Biochemist: The target is a bacterial NADPH-dependent 7-cyano-7-deazaguanine reductase: MTEKFRQLGSGETKYEYQVNPELLETFTNPYPDRPYKVTFTTQEVTSLCPITGQPDFYRITIRYIPARHCLESKSLKLYLFSFRQSGMFAETMANRILDDLVQVCGPRWMQVESVMNPRGGIGLTVVVEHGVDDLV

The starting nanobody, numbered sequentially along its chain, is: QVQLQESGGGLVQAGGSLRLSCAASGSSFPIELGTWYRQAPGKQREWVATMFTLRPDMYASSVEGRFTLSRDNAKNTVYLQMNSLKPEDTAVYYCNLIIDEEFYWGQGTQVTVSS

Modelled complex:
Amino acid sequence: MTEKFRQLGSGETKYEYQVNPELLETFTNPYPDRPYKVTFTTQEVTSLCPITGQPDFYRITIRYIPARHCLESKSLKLYLFSFRQSGMFAETMANRILDDLVQVCGPRWMQVESVMNPRGGIGLTVVVEHGVDDLV
Amino acid sequence: QVQLQESGGGLVQAGGSLRLSCAASGSSFPIELGTWYRQAPGKQREWVATMFTLRPDMYASSVEGRFTLSRDNAKNTVYLQMNSLKPEDTAVYYCNLIIDEEFYWGQGTQVTVSS
Repeated sequence: MTEKFRQLGSGETKYEYQVNPELLETFTNPYPDRPYKVTFTTQEVTSLCPITGQPDFYRITIRYIPARHCLESKSLKLYLFSFRQSGMFAETMANRILDDLVQVCGPRWMQVESVMNPRGGIGLTVVVEHGVDDLV
Repeated sequence: QVQLQESGGGLVQAGGSLRLSCAASGSSFPIELGTWYRQAPGKQREWVATMFTLRPDMYASSVEGRFTLSRDNAKNTVYLQMNSLKPEDTAVYYCNLIIDEEFYWGQGTQVTVSS
């Protein structure tokens, strides 16, 4: 648990709002000999539309098969929340997340699915993948 | 079926207050995220405020300090308290809720602020 987490109830807690992959932490995969999938989902990721400056809201689902390292979930949430002030297209954000997570944990396979909450009636879903899903 | 009921709109003088409500019925699942939008005649729908579970609520700069989100989990309802209202706040206000990973929209409630 980070110190930022302990400050959530203050109403004056400062969150990091520049994309920062150095927030990401991993731990050693306790079952390296058995392939398995891990899924992380959050509804609370935001970024800014680069055209309008209004926030966009996303459900981000990350699915992966760990190799040597697993993503630590609290740091993953903080990393995802760091996008808040970034002006990005949905496509750019999903690919950036995939690249940063692959870099830190080196999974056998990873998928990032981003479902944008419609603000003007347009639905957008972006799915990006790395590696090979041997468990299909 | 999940249905949203928006209420609390109306006519108010500048400087006044209104409290909008958005109640979800037909689901036992909690509200995961609640967002208010507004649309003035002839303008695009604009974001007003978003209530989160895991992080601080967000407000548009035009309403920050004047509008406050809250919720009543027993009634599955989100509220928007609107204080120090200005004629520029005149719009139809729409509630958008995420419940069980699905998006639901209210019908809209009219807020009119007279000068």

Where does it sit?

Structural biologist: Its CDR2 lies against the target's Glu44, Thr46 and Phe57, reaching the helical Phe81 and Arg84. CDR1 meets target Gln43, while CDR3 meets Arg59, Asn117 and Pro118. Every structure and effect here comes from computational prediction, not measurement.

Biochemist: What do F52Y, R55V and I98H do together?

Structural biologist: The variant ranks better and becomes the current lead. Tyr52 takes over Arg55's hydrogen bond to target Thr46. Val55 keeps a backbone bond to target Glu44 and adds contact with Tyr15, while His98 rests against target Gln43. Removing a positive charge beside target Arg84 plausibly helps, though no mutation is isolated.

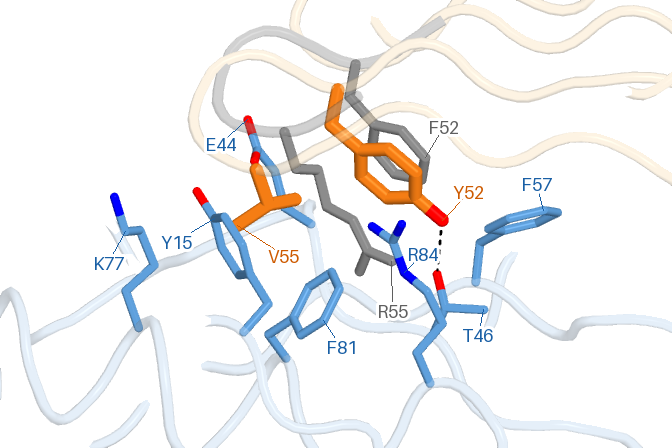
R55V and F52Y near target Glu44, Thr46 and Arg84, with old side chains gray, new ones orange and target residues blue. The close-ups each come from a single predicted structure, whose polar contacts are dashed; a bond that most other predictions lack is treated as absent in the text.

Biochemist: And V55L with N96L?

Structural biologist: Computed binding goes down sharply, leaving no reliable pose. Val55 fits among target Tyr15, Glu44 and Phe81, where leucine may be too long. Leu96 also cannot reproduce asparagine's hydrogen bond to target Asn117.

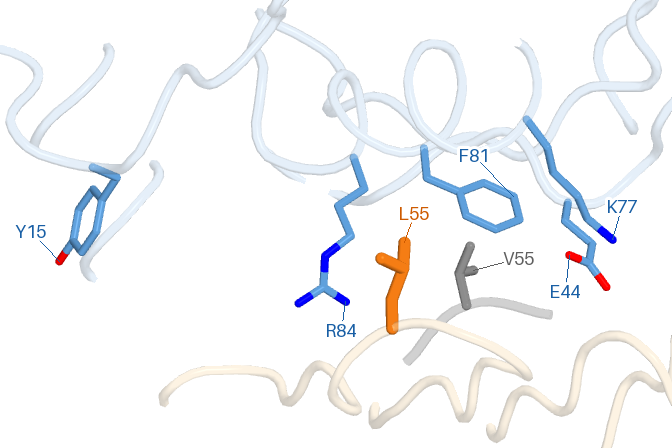
V55L beside target Tyr15, Glu44 and Phe81.

Biochemist: What about Y52E, D57Q and F103L?

Structural biologist: That variant ranks far worse, and its placement is uncertain. Glutamate replaces a ring lying against target Glu44, possibly bringing repulsion. Phe103's ring against target Asn117 goes too, whereas Asp57 only grazes the target.

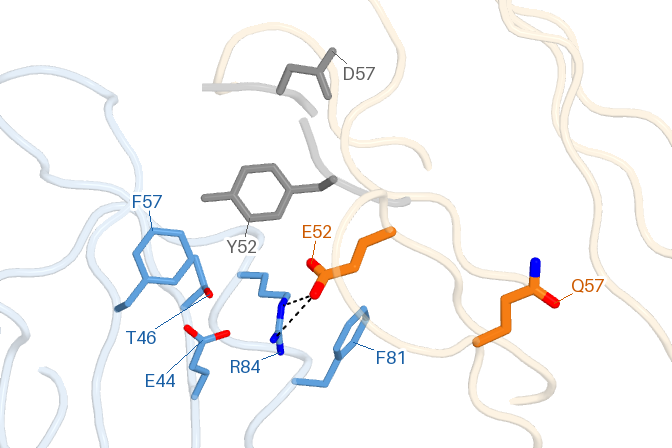
Y52E and D57Q near target Glu44 and Arg84.

Biochemist: How do Y52F, V55R and M58K fare?

Structural biologist: They come out far behind, without a dependable pose. The hydroxyl that bonds to target Thr46 disappears, and two positive side chains replace neutral ones near target Arg84, which may repel them.

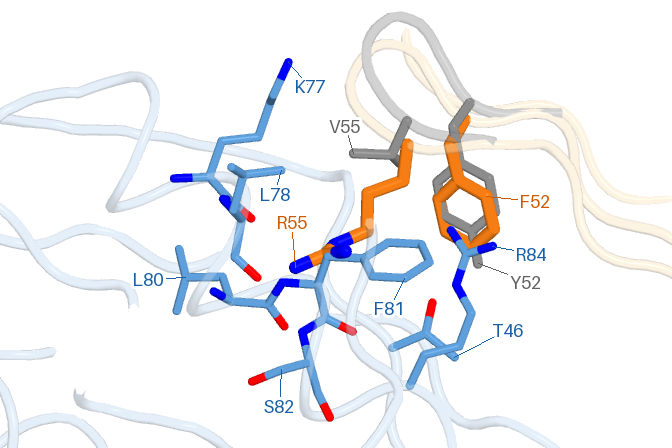
V55R and Y52F overlaid on the earlier pose, near target Thr46, Phe81 and Arg84.

Biochemist: What does L33Y do alone?

Structural biologist: It is predicted to impair binding severely. Leu33 leans on target Phe57, and tyrosine may be too bulky there, although no trustworthy pose emerges to show a clash.

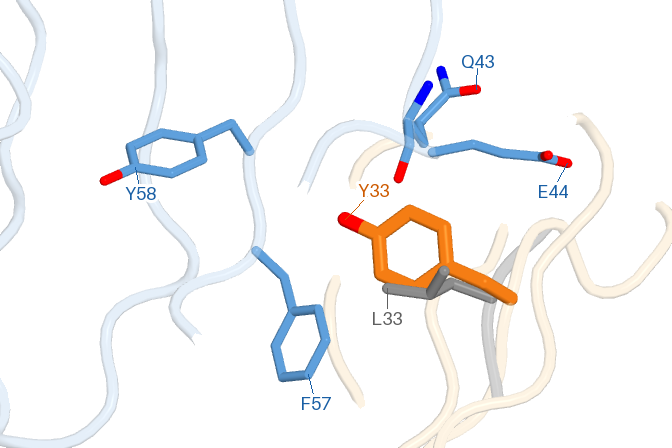
L33Y overlaid on the earlier pose, near target Gln43 and Phe57.

Biochemist: And L54W?

Structural biologist: It ranks far worse, with no clear placement. Leu54 bonds through its backbone to target Glu44 and touches Lys77. Tryptophan's double ring perhaps exceeds the available room.

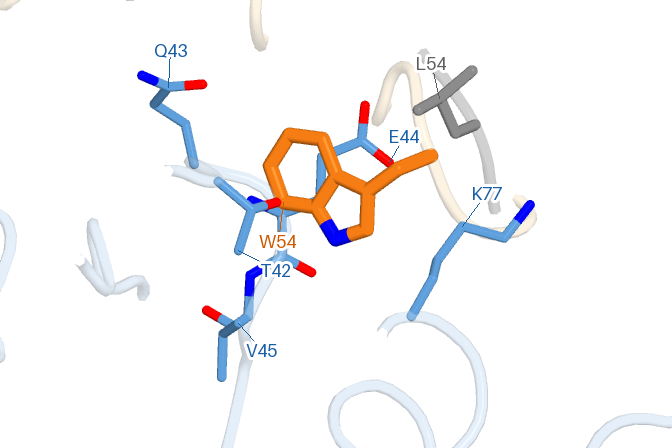
L54W overlaid on the earlier pose, near target Glu44 and Lys77.

Biochemist: What happens with T35V?

Structural biologist: Computed binding goes up, and the mutation joins the current lead. Thr35 hardly reaches target Phe57, while Val35 settles against it. Exchanging a hydroxyl for a methyl preserves the branched shape and probably suits the nonpolar ring better. The binder's Leu54 also shifts its packing from target Lys77 to Glu44.

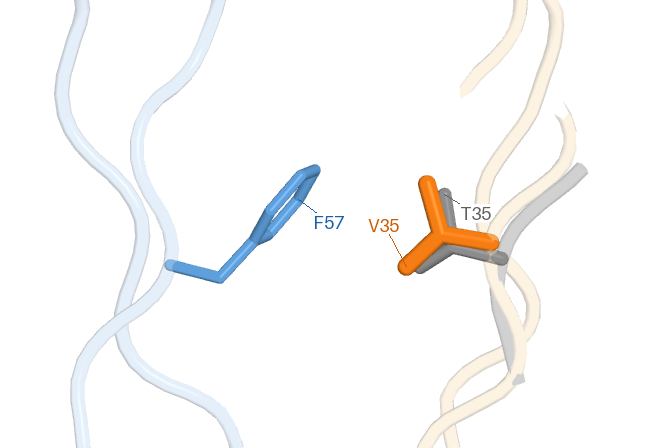
T35V beside target Phe57.

Biochemist: How about L33P, T50Y and L54A?

Structural biologist: The variant falls far behind in the prediction. Pro33 leaves target Phe57 for Gln43, and Ala54 keeps its backbone bond to target Glu44 but loses the packing. Tyr50 gains a hydrogen bond to target Gln43's backbone, yet the binder's Glu32 and Trp47 lose theirs to Gln43 and Gln54, respectively. The losses apparently outweigh the gain.

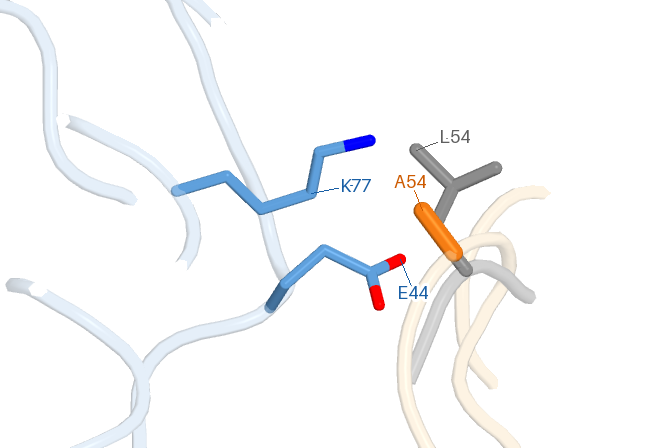
L54A near target Glu44 and Lys77.

Biochemist: And L54F with H98I?

Structural biologist: This pair comes out ahead, and both enter the current lead. Phe54 keeps leucine's packing and backbone bond with target Glu44. The restored Ile98 gives up the hydrogen bond and packing that His98 by now makes with target Asn117. These contacts don't explain the gain.

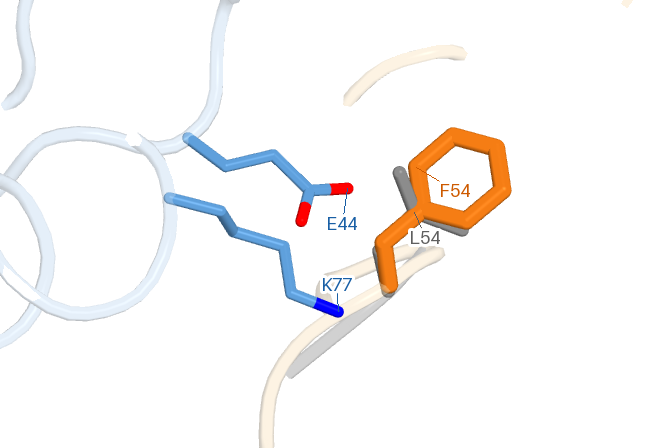
L54F near target Glu44 and Lys77.

Biochemist: What follows from Y52S, P56L and Y59K?

Structural biologist: Computed binding drops steeply, and the pose is unresolved. Serine is probably too short to replace Tyr52 against target Glu44 and Arg84. Pro56 nestles against target Tyr15 and Phe81, and may also stiffen CDR2. Tyr59 has no consistent target contact.

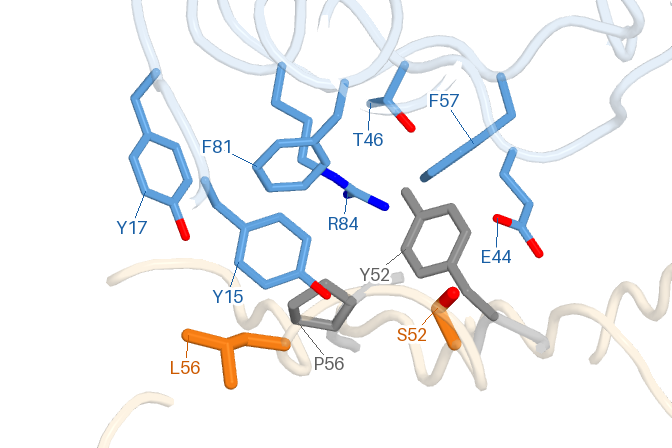
P56L and Y52S near target Tyr15, Glu44 and Phe81.

Biochemist: What about E32D and Y59W?

Structural biologist: The ranking is about level, so the current lead stays. Asp32 still touches target Gln43 but loses the hydrogen bond, suggesting that bond is dispensable. Neither ring at binder position 59 engages the target steadily.

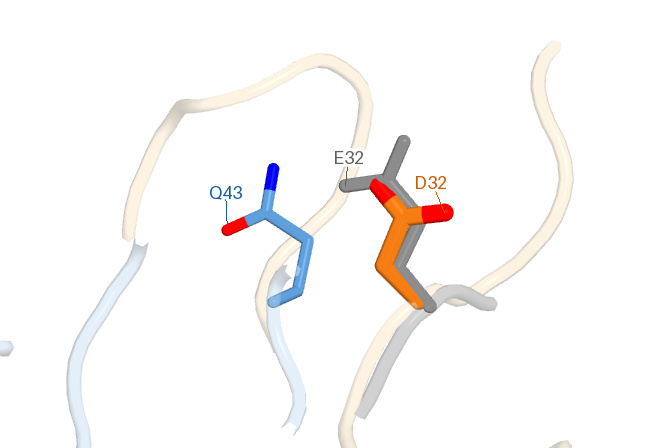
E32D beside target Gln43.

Biochemist: And V35Y, Y52L and D57N?

Structural biologist: They rank far worse, with no convincing pose. Tyr35 may crowd target Phe57 where valine fits, and Leu52 has no hydroxyl to offer target Thr46. Asp57 has little contact to lose.

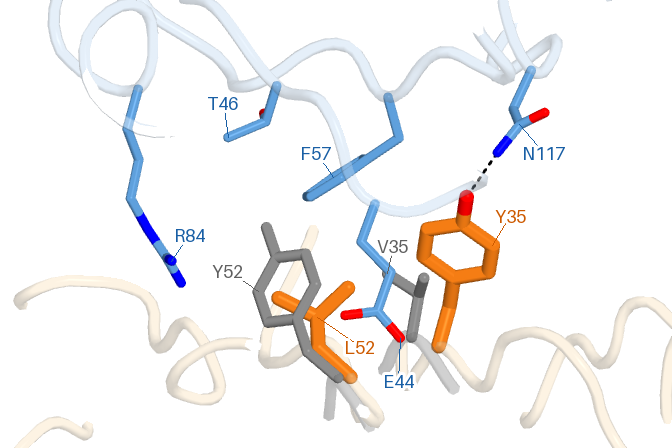
Y52L and V35Y near target Thr46 and Phe57.

Biochemist: How do Y52F, V55R and I98L compare?

Structural biologist: They come out far behind, and the pose moves. Phe52 lacks the bond to target Thr46, and Arg55 puts its charge near target Arg84. Leu98 gains contact with target Gln43, but Leu33 leaves target Phe57, and Pro56 trades target Tyr15 and Phe81 for Leu8. Repulsion could be displacing the loop.

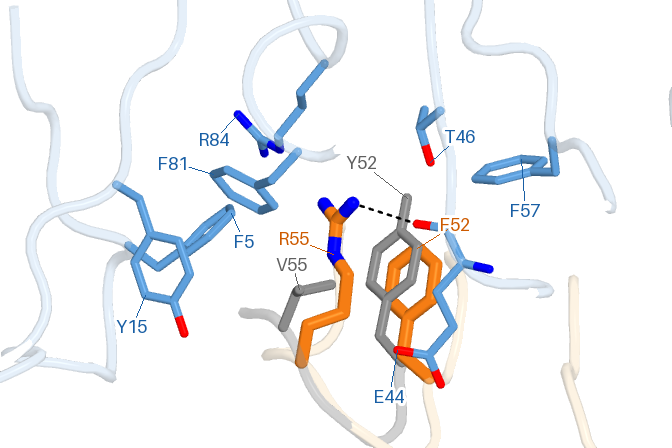
V55R and Y52F near target Glu44, Thr46 and Arg84.

Biochemist: What does L33D do?

Structural biologist: It is predicted to impair binding greatly, leaving the placement unclear. Aspartate replaces a hydrophobic partner for target Phe57, and its charge is probably costly to bury there.

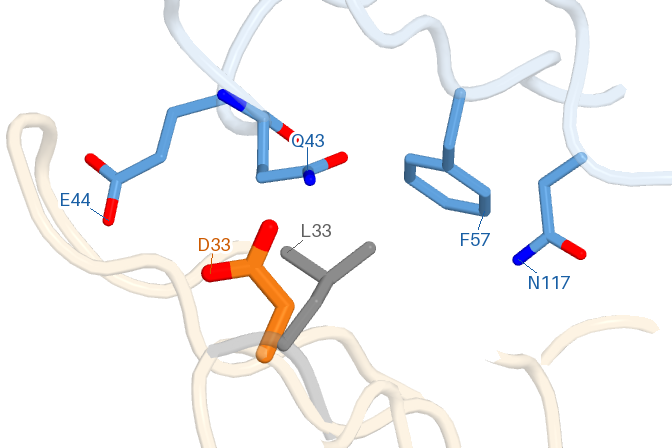
L33D overlaid on the earlier pose, near target Glu44 and Phe57.

Biochemist: And L33V, D57M and F103H?

Structural biologist: The variant ranks far worse. Valine may fall short of target Phe57, and histidine may cover target Asn117 and Pro118 less well than Phe103 does. With three mutations and no reliable pose, the cause remains open.

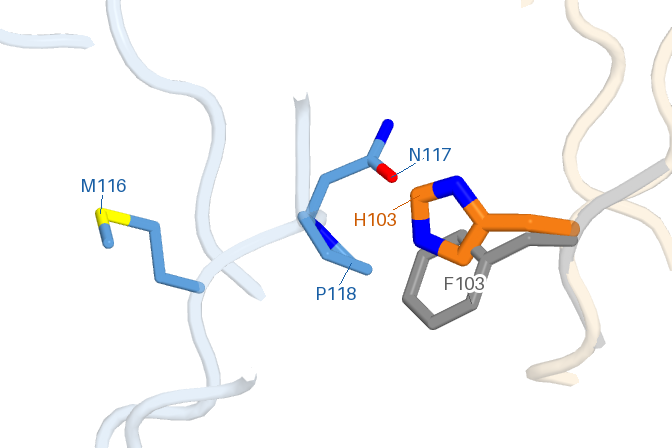
F103H overlaid on the earlier pose, near target Asn117 and Pro118.

Biochemist: What about L33R with N96Q?

Structural biologist: Computed binding goes down. Arg33 still lies against target Phe57 and adds hydrogen bonds to Asn117 and the Gln43 backbone. However, Gln96 loses asparagine's bond to target Asn117, and the binder's Glu32 and Glu101 lose packing against Gln43 and Arg59, respectively. The new bonds seemingly fail to compensate.

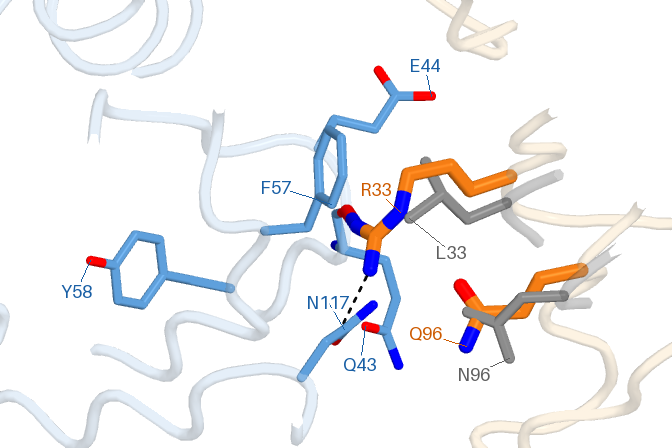
L33R and N96Q near target Gln43, Phe57 and Asn117.

Biochemist: And Y52E, M58Q and F103T?

Structural biologist: They land far behind in the prediction, without a credible pose. Glu52 would bring like charge toward target Glu44. Polar side chains also replace Met58, which covers target Thr46, Pro55 and Arg84, and Phe103, which covers target Asn117 and Pro118, probably weakening both patches.

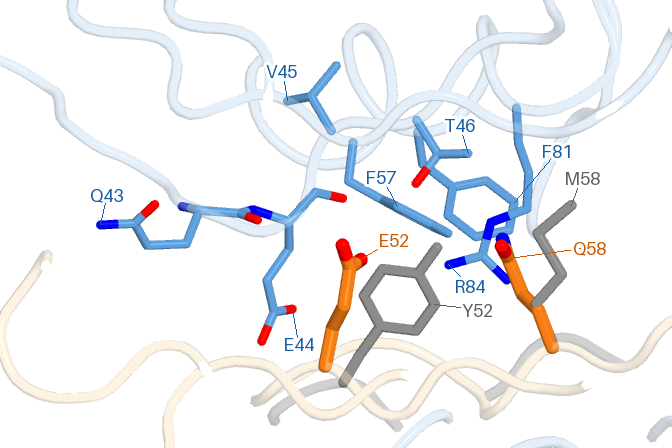
Y52E and M58Q overlaid on the earlier pose, near target Glu44, Thr46 and Arg84.

Biochemist: Which design ranks best overall?

Structural biologist: The one carrying T35V, F52Y, L54F and R55V, with position 98 back at isoleucine. It ranks far better than the start and has a confidently predicted interface: QVQLQESGGGLVQAGGSLRLSCAASGSSFPIELGVWYRQAPGKQREWVATMYTFVPDMYASSVEGRFTLSRDNAKNTVYLQMNSLKPEDTAVYYCNLIIDEEFYWGQGTQVTVSS

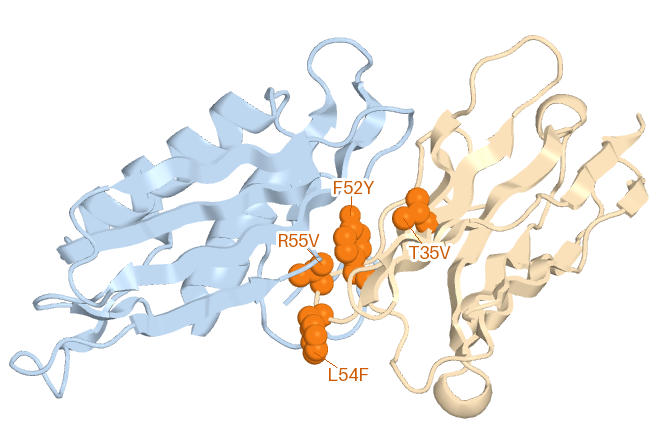
The final complex, with the target pale blue, the binder pale orange and side chains that differ from the start as orange spheres.

Biochemist: So what does this target want from a binder?

Structural biologist: The predictions favor aliphatic side chains against target Phe57, namely Leu33 and Val35, the latter being the only gain isolated by a single mutation. In CDR2, they favor backbone bonds from positions 53 to 55 to target Glu44, a hydroxyl-bearing ring at 52 for target Thr46, and leucine or phenylalanine at 54. Compact, nonpolar Val55 and Pro56 cover target Tyr15 and Phe81, with neutral Met58 beside target Arg84.

The best design also keeps Trp47 on target Pro55 and Phe57, Asn96 bonded to target Asn117, Phe103 over target Pro118, and Glu101 in a salt bridge with target Arg59, though none of these is varied alone.

The predictions disfavor tyrosine or aspartate at binder position 33 and tryptophan at 54. Combined mutations also argue, less directly, against replacing Tyr52 or putting positive charge near target Arg84.